Shaping a nanobody for a mixed hydrophobic and acidic face of PqqD

The site on coenzyme PQQ synthesis protein D (PqqD) from Synechococcales poses a mixed chemical problem. Hydrophobic side chains lie among carboxylates on its helices, next to a strand with backbone groups available for pairing. A binder has to cover the nonpolar surface without leaving those polar groups short of partners.

Target sequence: MNSTPESCTYKRNPKAIFTDLDGETALFQSETCDYLILNSTGSEIWQLLKSPLTANEICDKLTDAYEVDPANCRSEVDAFLSIAIEKEVIQS

Starting nanobody (VHH): QVQLQESGGGLVQAGGSLRLSCAASGSDFRYYRMGWYRQAPGKEREFVATIYSDGNTNYADSVKGRFTISRDNAKNTVYLQMNSLKPEDTAVYYCAVEPPFGLVDVDDYDYWGQGTQVTVSS

A model of the two together, with the target as the first chain:
Amino acid sequence: MNSTPESCTYKRNPKAIFTDLDGETALFQSETCDYLILNSTGSEIWQLLKSPLTANEICDKLTDAYEVDPANCRSEVDAFLSIAIEKEVIQS
Amino acid sequence: QVQLQESGGGLVQAGGSLRLSCAASGSDFRYYRMGWYRQAPGKEREFVATIYSDGNTNYADSVKGRFTISRDNAKNTVYLQMNSLKPEDTAVYYCAVEPPFGLVDVDDYDYWGQGTQVTVSS
């Protein structure tokens, strides 16, 4: 699996409805009817994506906050974004 | 229904090698981390190795240079090549598939195999 392109930005899909669940985030994609849960770190990414960001920018913010090991951050972010795009809760 | 099927465990003399396999079925784990953990009797389960969907890997210090993790996404399978085995490597080895940053469908979860015994005799 190739990593996400460096210049590509990601943003929330407006069709993904979300709510806070005790420090986690529940997402509902109203067209696909998929219901997703994010842990605390995934919730942080969701908060960051109120504005479009690149995968590197997401990773920089997570590692600056000491939430993610820098050595593995991009791999995990790329995987997260790939799933989120397939589930149509994030757009690129 | 999701199933994780481990294989390749057994009894081996110190210095020997084993190759563990774990086939995951019942869902698409292409983007999940896949990994191996182990638990010796009376001890906490400990991390051994993980491989990300992009092929990036991470290893516990105790196994670096001796163990190699790999995956075959077409088969939803993760492997652990264990070389230069030591009696200290004796444990039940569990495979796991874990969603990135906890991103799961409400019906999905971190999944764990039932474990395969590895016994290294001196």

Residues are numbered sequentially along each chain, not by an antibody scheme. All structures and binding outcomes here are computed, and none is measured. Each design is made from the baseline, the best design so far, and replacements are always in the nanobody.

Design 1. Y31->R/Y32->F/Y52->K replaces three tyrosines. In CDR1, Y31 rests on target S82 and I83 and Y32 on I83, while Y52 in CDR2 covers target N72, S75 and E76. Predicted binding gets much worse. No reliable complex emerges, so the loss cannot be traced to one position, and the starting design remains the baseline.

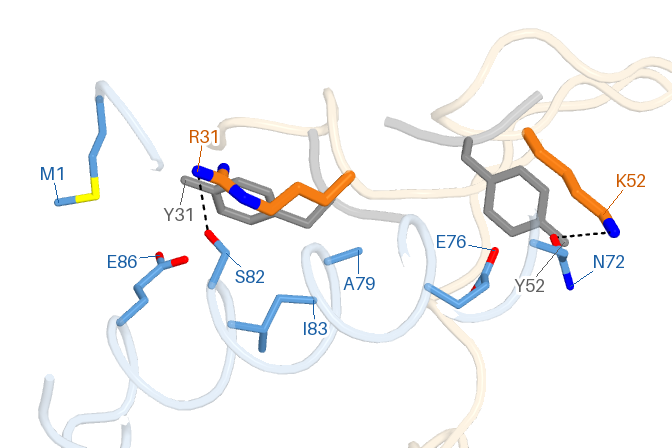
Y31->R and Y52->K near target N72, E76, S82, I83 and E86, with old side chains gray, new ones orange and target residues blue. Here and below, any dashes link polar atoms that lie close in one sampled model; only those that persist from model to model count as bonds in the text.

Design 2. P99->K changes a CDR3 proline that only grazes target E76. The variant is predicted to gain affinity and becomes the baseline. K99 has no steady target contact, but nanobody Y52 and N58 gain hydrogen bonds to target E76 and N72, respectively. The backbone bond to target N39 passes from F101 to G102, and P100 loses some packing. The benefit is probably indirect, through a change in how the loop sits.

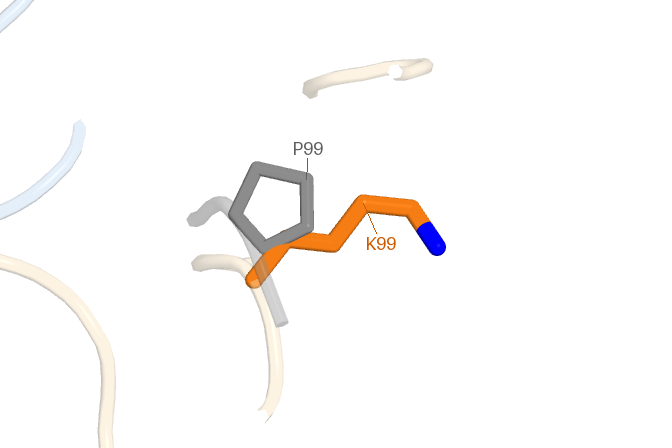
P99->K, with no target residue near enough to be drawn.

Design 3. Y31->L/F101->R/V104->T spans CDR1 and CDR3. Y31 touches target A79, S82 and I83, F101 fills a pocket lined by T41, I45, L62, E76 and V77, and V104 pairs its backbone with I37. Against the baseline, the set lowers predicted affinity and is dropped. L31 keeps S82 and I83, and T104 keeps the pairing. R101 forms a salt bridge with E76 but gives up the rest of the pocket, plausibly a poor trade, although it is not tested alone.

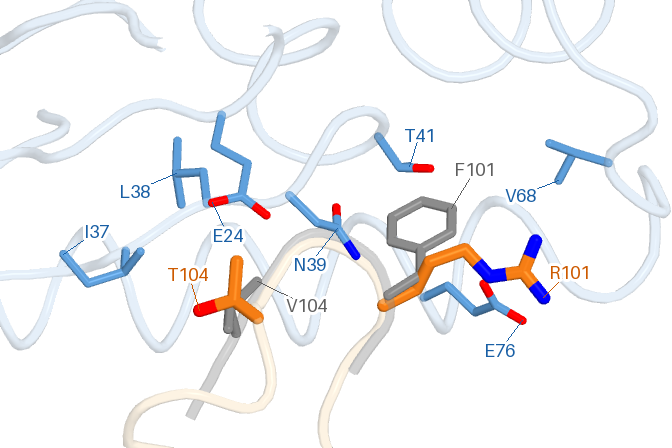
F101->R and V104->T near target E24, I37, N39, T41 and E76.

Design 4. F101->Y adds a hydroxyl to the ring that contacts target T41, I45, L62, E76 and V77. Here, modelled binding gets worse, and F101 stays. Y101 hydrogen-bonds to T41 and touches V68 but loses I45, L62 and V77. In this loop, the more polar ring appears to sit less deeply.

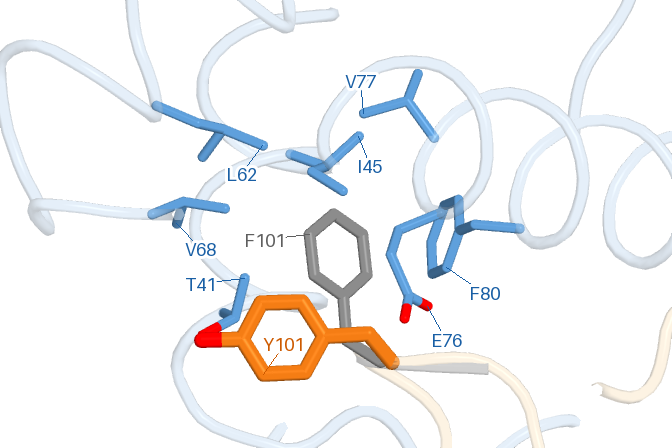
F101->Y among target T41, I45, L62, V68, E76 and V77.

Design 5. R30->M/N56->R/F101->A touches every CDR. R30 forms a salt bridge with target E86, N56 hydrogen-bonds to N72, S75 and the A71 backbone, and F101 occupies the pocket. The variant is expected to lose a great deal of affinity and is discarded. It has no dependable pose. Alanine is too small to fill the pocket, but the polar replacements could contribute as well.

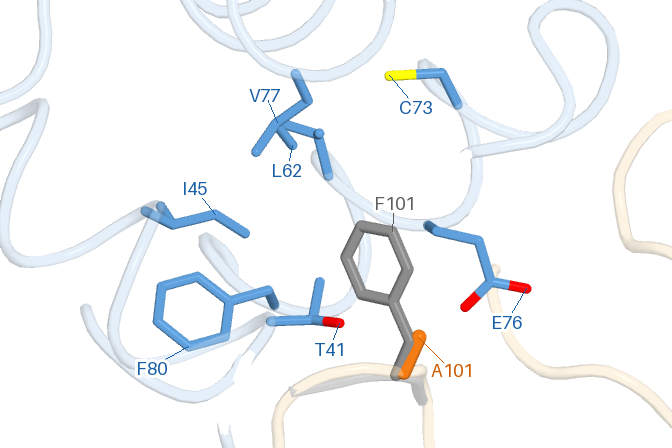
F101->A beside target T41, I45, L62, V77 and F80.

Design 6. S53->G/V104->K alters a CDR2 serine with no steady target contact and the valine that lies against target I37 and N39. Relative to the baseline, the pair raises predicted affinity, and both replacements are carried forward. K104 preserves the backbone bond to I37 and adds a salt bridge with target E24, while G53 makes no lasting contact. The charge pair is a plausible cause, but neither replacement is isolated.

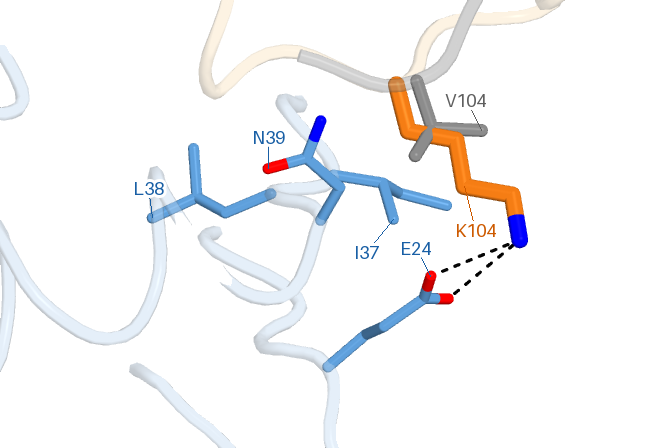
V104->K near target E24, I37, L38 and N39.

Design 7. Y52->Q/P100->N/F101->M replaces three rings. Y52 covers target N72, S75 and E76, P100 lies on A79 and I83, and F101 sits in the pocket, now also touching V68 and F80. With these replacements, computed binding gets far worse, and the baseline stands. The variant finds no convincing placement, perhaps because flexible side chains replace rigid packing surfaces at several points at once.

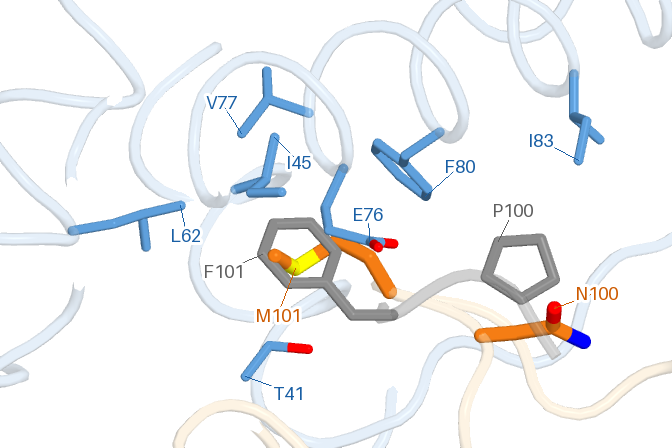
F101->M and P100->N near target T41, I45, L62, E76, F80 and I83.

Design 8. F101->Y/D105->R changes the pocket ring and a CDR3 aspartate that has no steady target partner in the baseline. The variant is predicted to lose much of its affinity and is not kept. Y101 packs only against target T41 and E76, and R105 finds no partner either. As in design 4, the tyrosine seems poorly seated.

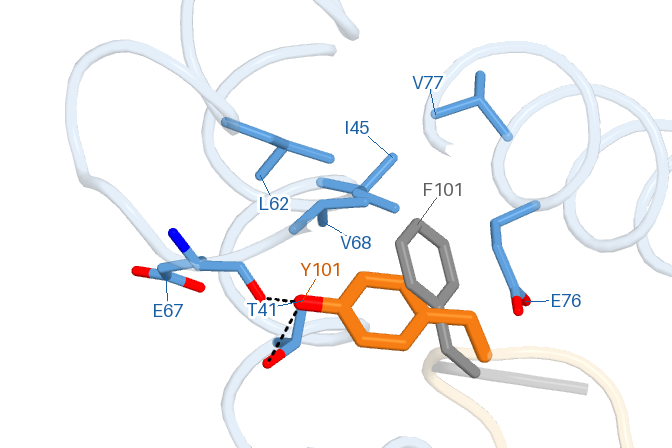
F101->Y near target T41, I45, L62, V68, E76 and V77.

Design 9. G53->S/D54->N/L103->I involves CDR2 and CDR3. G53 makes no steady contact, D54 hydrogen-bonds to target S75 near the like charge of D78, and L103 lies on L36, F80 and I83. The set keeps predicted affinity at about baseline and is not adopted. I103 holds the same hydrophobic contacts, and S53 brushes A79 and I83. N54 removes the repulsion but loses the S75 bond, so gains and losses may cancel.

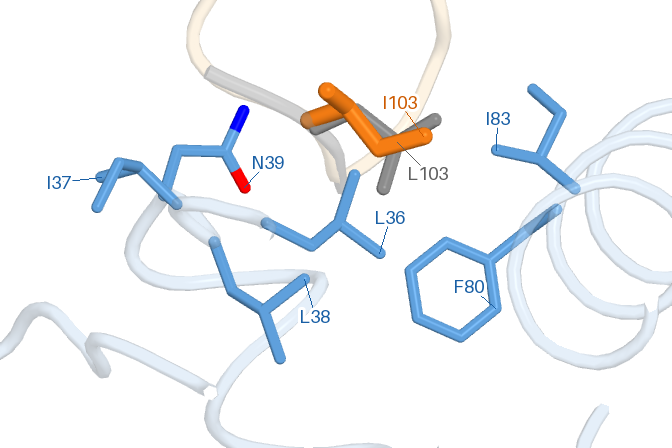
L103->I against target L36, L38, F80 and I83.

Design 10. Y31->R/G53->M replaces the tyrosine on target S82 and I83 and the glycine with no steady partner. For this pair, predicted binding gets worse, leaving the baseline unchanged. R31 retains that packing and adds a hydrogen bond to S82 and a salt bridge with E86, while M53 reaches D78 and A79. These added contacts do not explain the decline.

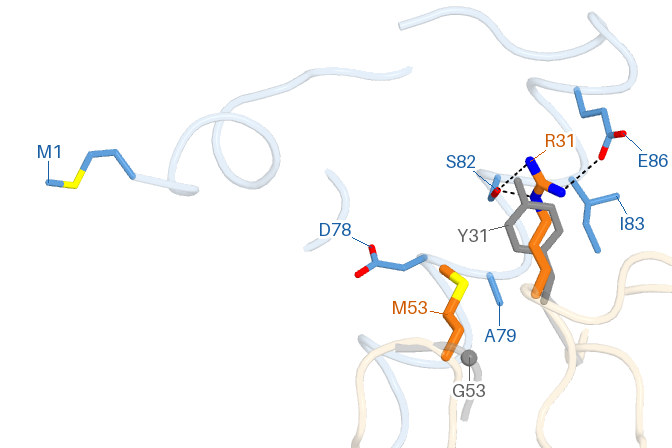
Y31->R and G53->M near target D78, A79, S82, I83 and E86.

Design 11. K99->P/F101->Y/D105->R makes three replacements in CDR3. Neither K99 nor D105 has a steady target contact, and F101 fills the pocket. The variant is expected to gain affinity and takes over as the baseline. Y101 packs against target T41, G42, I45, L62, E76, V77 and F80, and its backbone bonds to N39. R105 forms a salt bridge with target D34 and lies on L36, and nanobody L103 extends to L38 and A84, although K104 loses its packing on E24. The only difference from design 8 is P99, which barely reaches the target. Proline therefore seems to shape the loop so that Y101 and R105 can engage, even though lysine was favored in the earlier context.

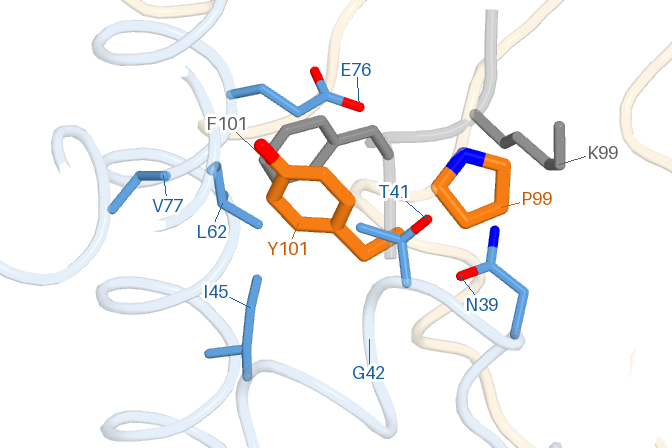
F101->Y and K99->P near target N39, T41, G42, I45, L62, E76 and V77.

Design 12. Y31->L/R33->I/Y101->R replaces the tyrosine on target S82 and I83, the CDR1 arginine paired with E76, and the pocket ring. Measured against the baseline in the models, the set sharply lowers affinity and is dropped. No trustworthy pose results. Removing a salt bridge and bringing a charge to a largely nonpolar pocket could both contribute.

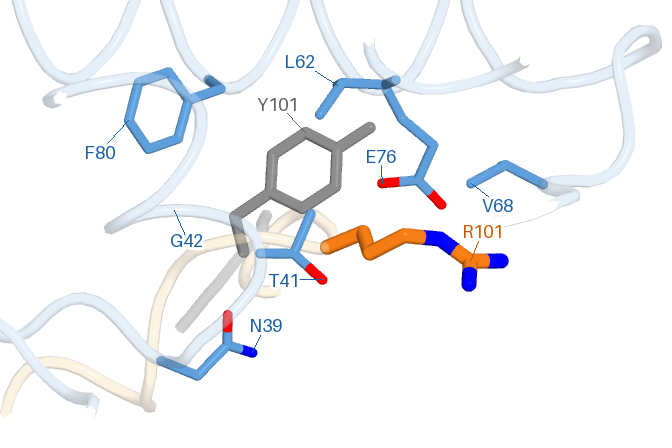
Y101->R near target N39, T41, L62, E76 and F80.

Design 13. G102->S adds a side chain to a CDR3 position that lightly touches target I37, L38 and N39. When it comes to this replacement, predicted binding gets much worse, so glycine stays. S102 takes over the backbone bond to N39 from Y101, which also loses V77, and nanobody Y52 loses N72. These modest shifts suggest that the turn needs glycine's small size or backbone freedom.

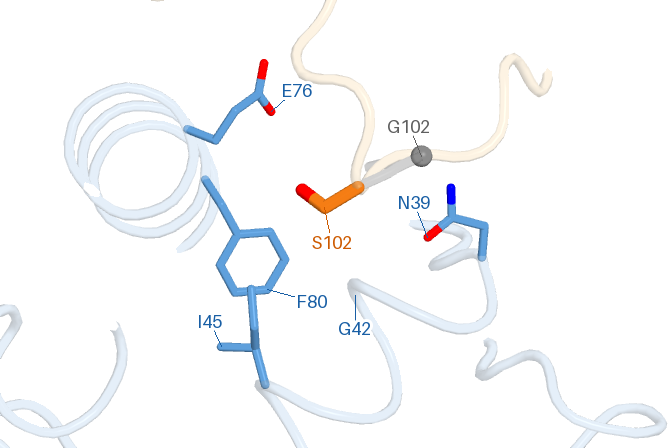
G102->S near target N39, G42, I45, E76 and F80.

Design 14. Y52->L swaps the ring over target N72, S75 and E76 for a branched aliphatic group. The variant is predicted to lose substantial affinity and is set aside. L52 only skims S75 and E76, and nanobody N56 and N58 lose their hydrogen bonds to S75 and N72, respectively. The broad ring probably holds CDR2 against the helix where its neighbors can bond.

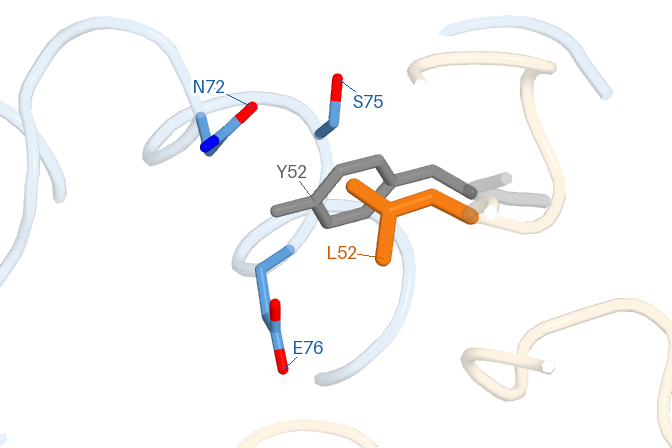
Y52->L beside target N72, S75 and E76.

Design 15. L103->R replaces the leucine nestled among target L36, L38, F80, I83 and A84. Compared with the baseline, it greatly lowers computed affinity and is not retained. The complex is too uncertain to assign new contacts. This patch offers no countercharge, so burying arginine there is likely to be costly.

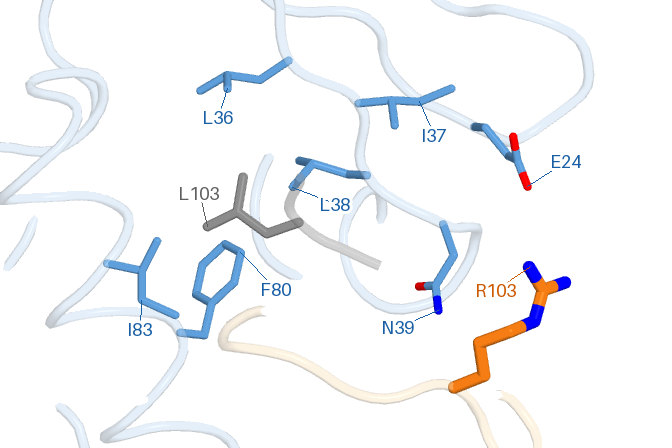
L103->R laid onto the earlier design's pose, near target L36, L38, F80 and I83.

Design 16. Y101->Q/R105->Y replaces the pocket ring and the arginine that pairs with target D34 and rests on L36. With this pair, modelled binding gets far worse, and the baseline holds. Q101 contacts only E76, Y105 keeps L36 without the salt bridge, and nanobody L103 loses L38 and A84. New hydrogen bonds from CDR2 apparently cannot offset the combined losses along CDR3.

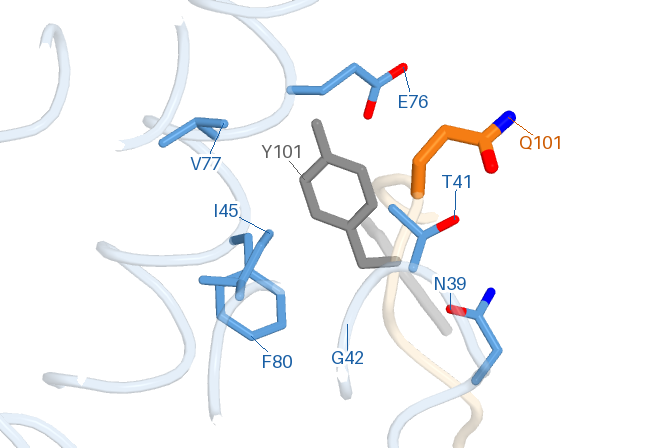
Y101->Q near target T41, I45, E76, V77 and F80.

Design 17. Y52->E/L103->D puts carboxylates in place of the ring on target N72, S75 and E76 and the leucine on the patch around F80. The variant is expected to lose a large amount of affinity and is discarded. It yields no credible pose. E52 would face the like charge of E76 and D103 would be buried among nonpolar groups, and either could be enough.

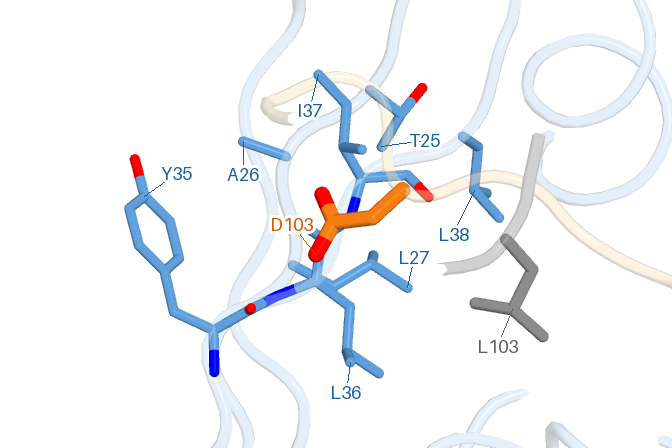
L103->D laid onto the earlier design's pose, near target Y35, L36, I37 and L38.

Design 18. Y32->F/Y101->F/L103->F places phenylalanine at the contact with target I83, in the pocket, and on the neighboring hydrophobic patch. Taken against the baseline, the set lowers predicted affinity and is not carried forward. F32 keeps I83, but F101 lacks G42, F80 and the N39 backbone bond, and F103 misses A84. Nanobody R105 also loses its salt bridge with D34. The larger ring at 103 may displace the loop, though its effect cannot be separated from the others.

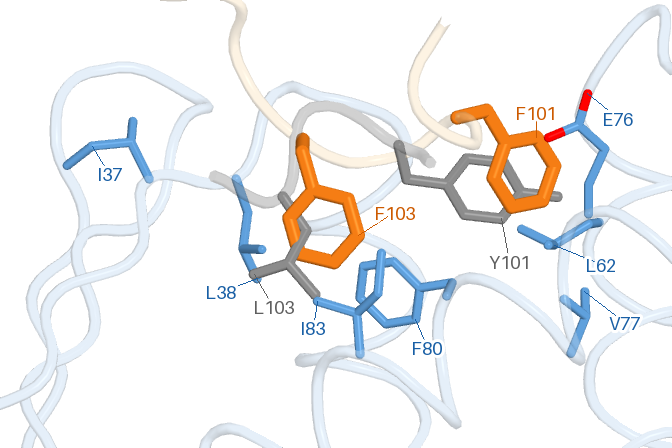
Y101->F and L103->F near target L38, L62, E76, V77, F80 and I83.

Design 19. Y101->M substitutes a flexible nonpolar chain for the ring that spans the pocket from target T41 to L62 and F80. For this replacement, predicted binding gets worse, and Y101 stays. M101 keeps the N39 backbone bond and most of the packing but no longer reaches L62. Methionine seems to suit the pocket's chemistry while filling it less completely.

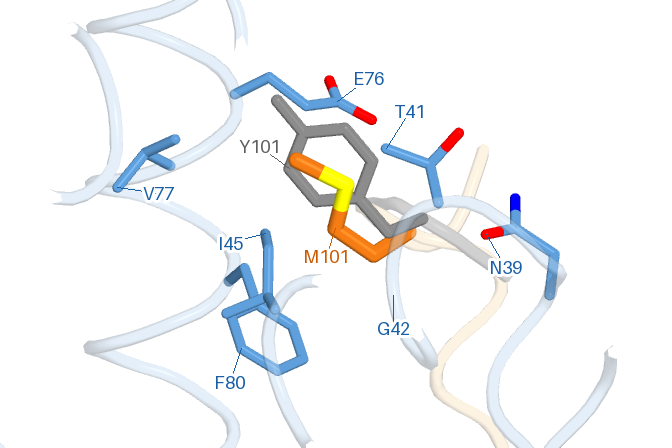
Y101->M among target N39, T41, G42, I45, E76, V77 and F80.

The best design overall is design 11, which has a confidently modelled interface and is predicted to bind far better than the start. It carries S53->G/F101->Y/V104->K/D105->R, with the original P99 restored.

Final nanobody: QVQLQESGGGLVQAGGSLRLSCAASGSDFRYYRMGWYRQAPGKEREFVATIYGDGNTNYADSVKGRFTISRDNAKNTVYLQMNSLKPEDTAVYYCAVEPPYGLKRVDDYDYWGQGTQVTVSS

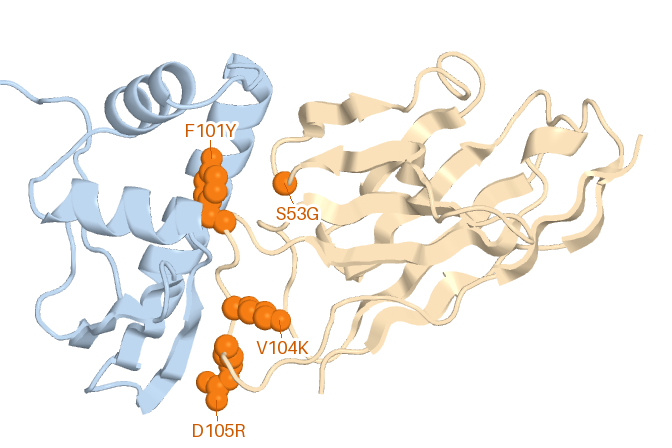
The whole final complex, with the target pale blue, the nanobody pale orange and side chains that differ from the start as orange spheres.

The predictions favor a binder whose CDR3 fills two adjoining hydrophobic areas. Position 101 needs an aromatic ring for the pocket formed by target T41, I45, L62, V77 and F80. Phenylalanine is preferred when position 99 is lysine, and tyrosine works together with P99 and R105. Position 103 needs a medium aliphatic side chain against target L36, L38, F80 and I83, with leucine retained and isoleucine apparently tolerated. Glycine is favored between them at 102, and the backbone at 104 and 106 pairs with target I37 and Y35.

Around this core, the models favor Y52 on the helix bearing target N72, S75 and E76, flanked by hydrogen-bonding CDR2 residues. Positive charge fits at the rim, where nanobody R30, R33 and R105 meet target E86, E76 and D34, respectively. The features to avoid are charged, small or flexible polar side chains at 101, charge at 103, serine at 102 and loss of the ring at 52. An added salt bridge does not guarantee better predicted binding, least of all when it comes at the expense of hydrophobic packing.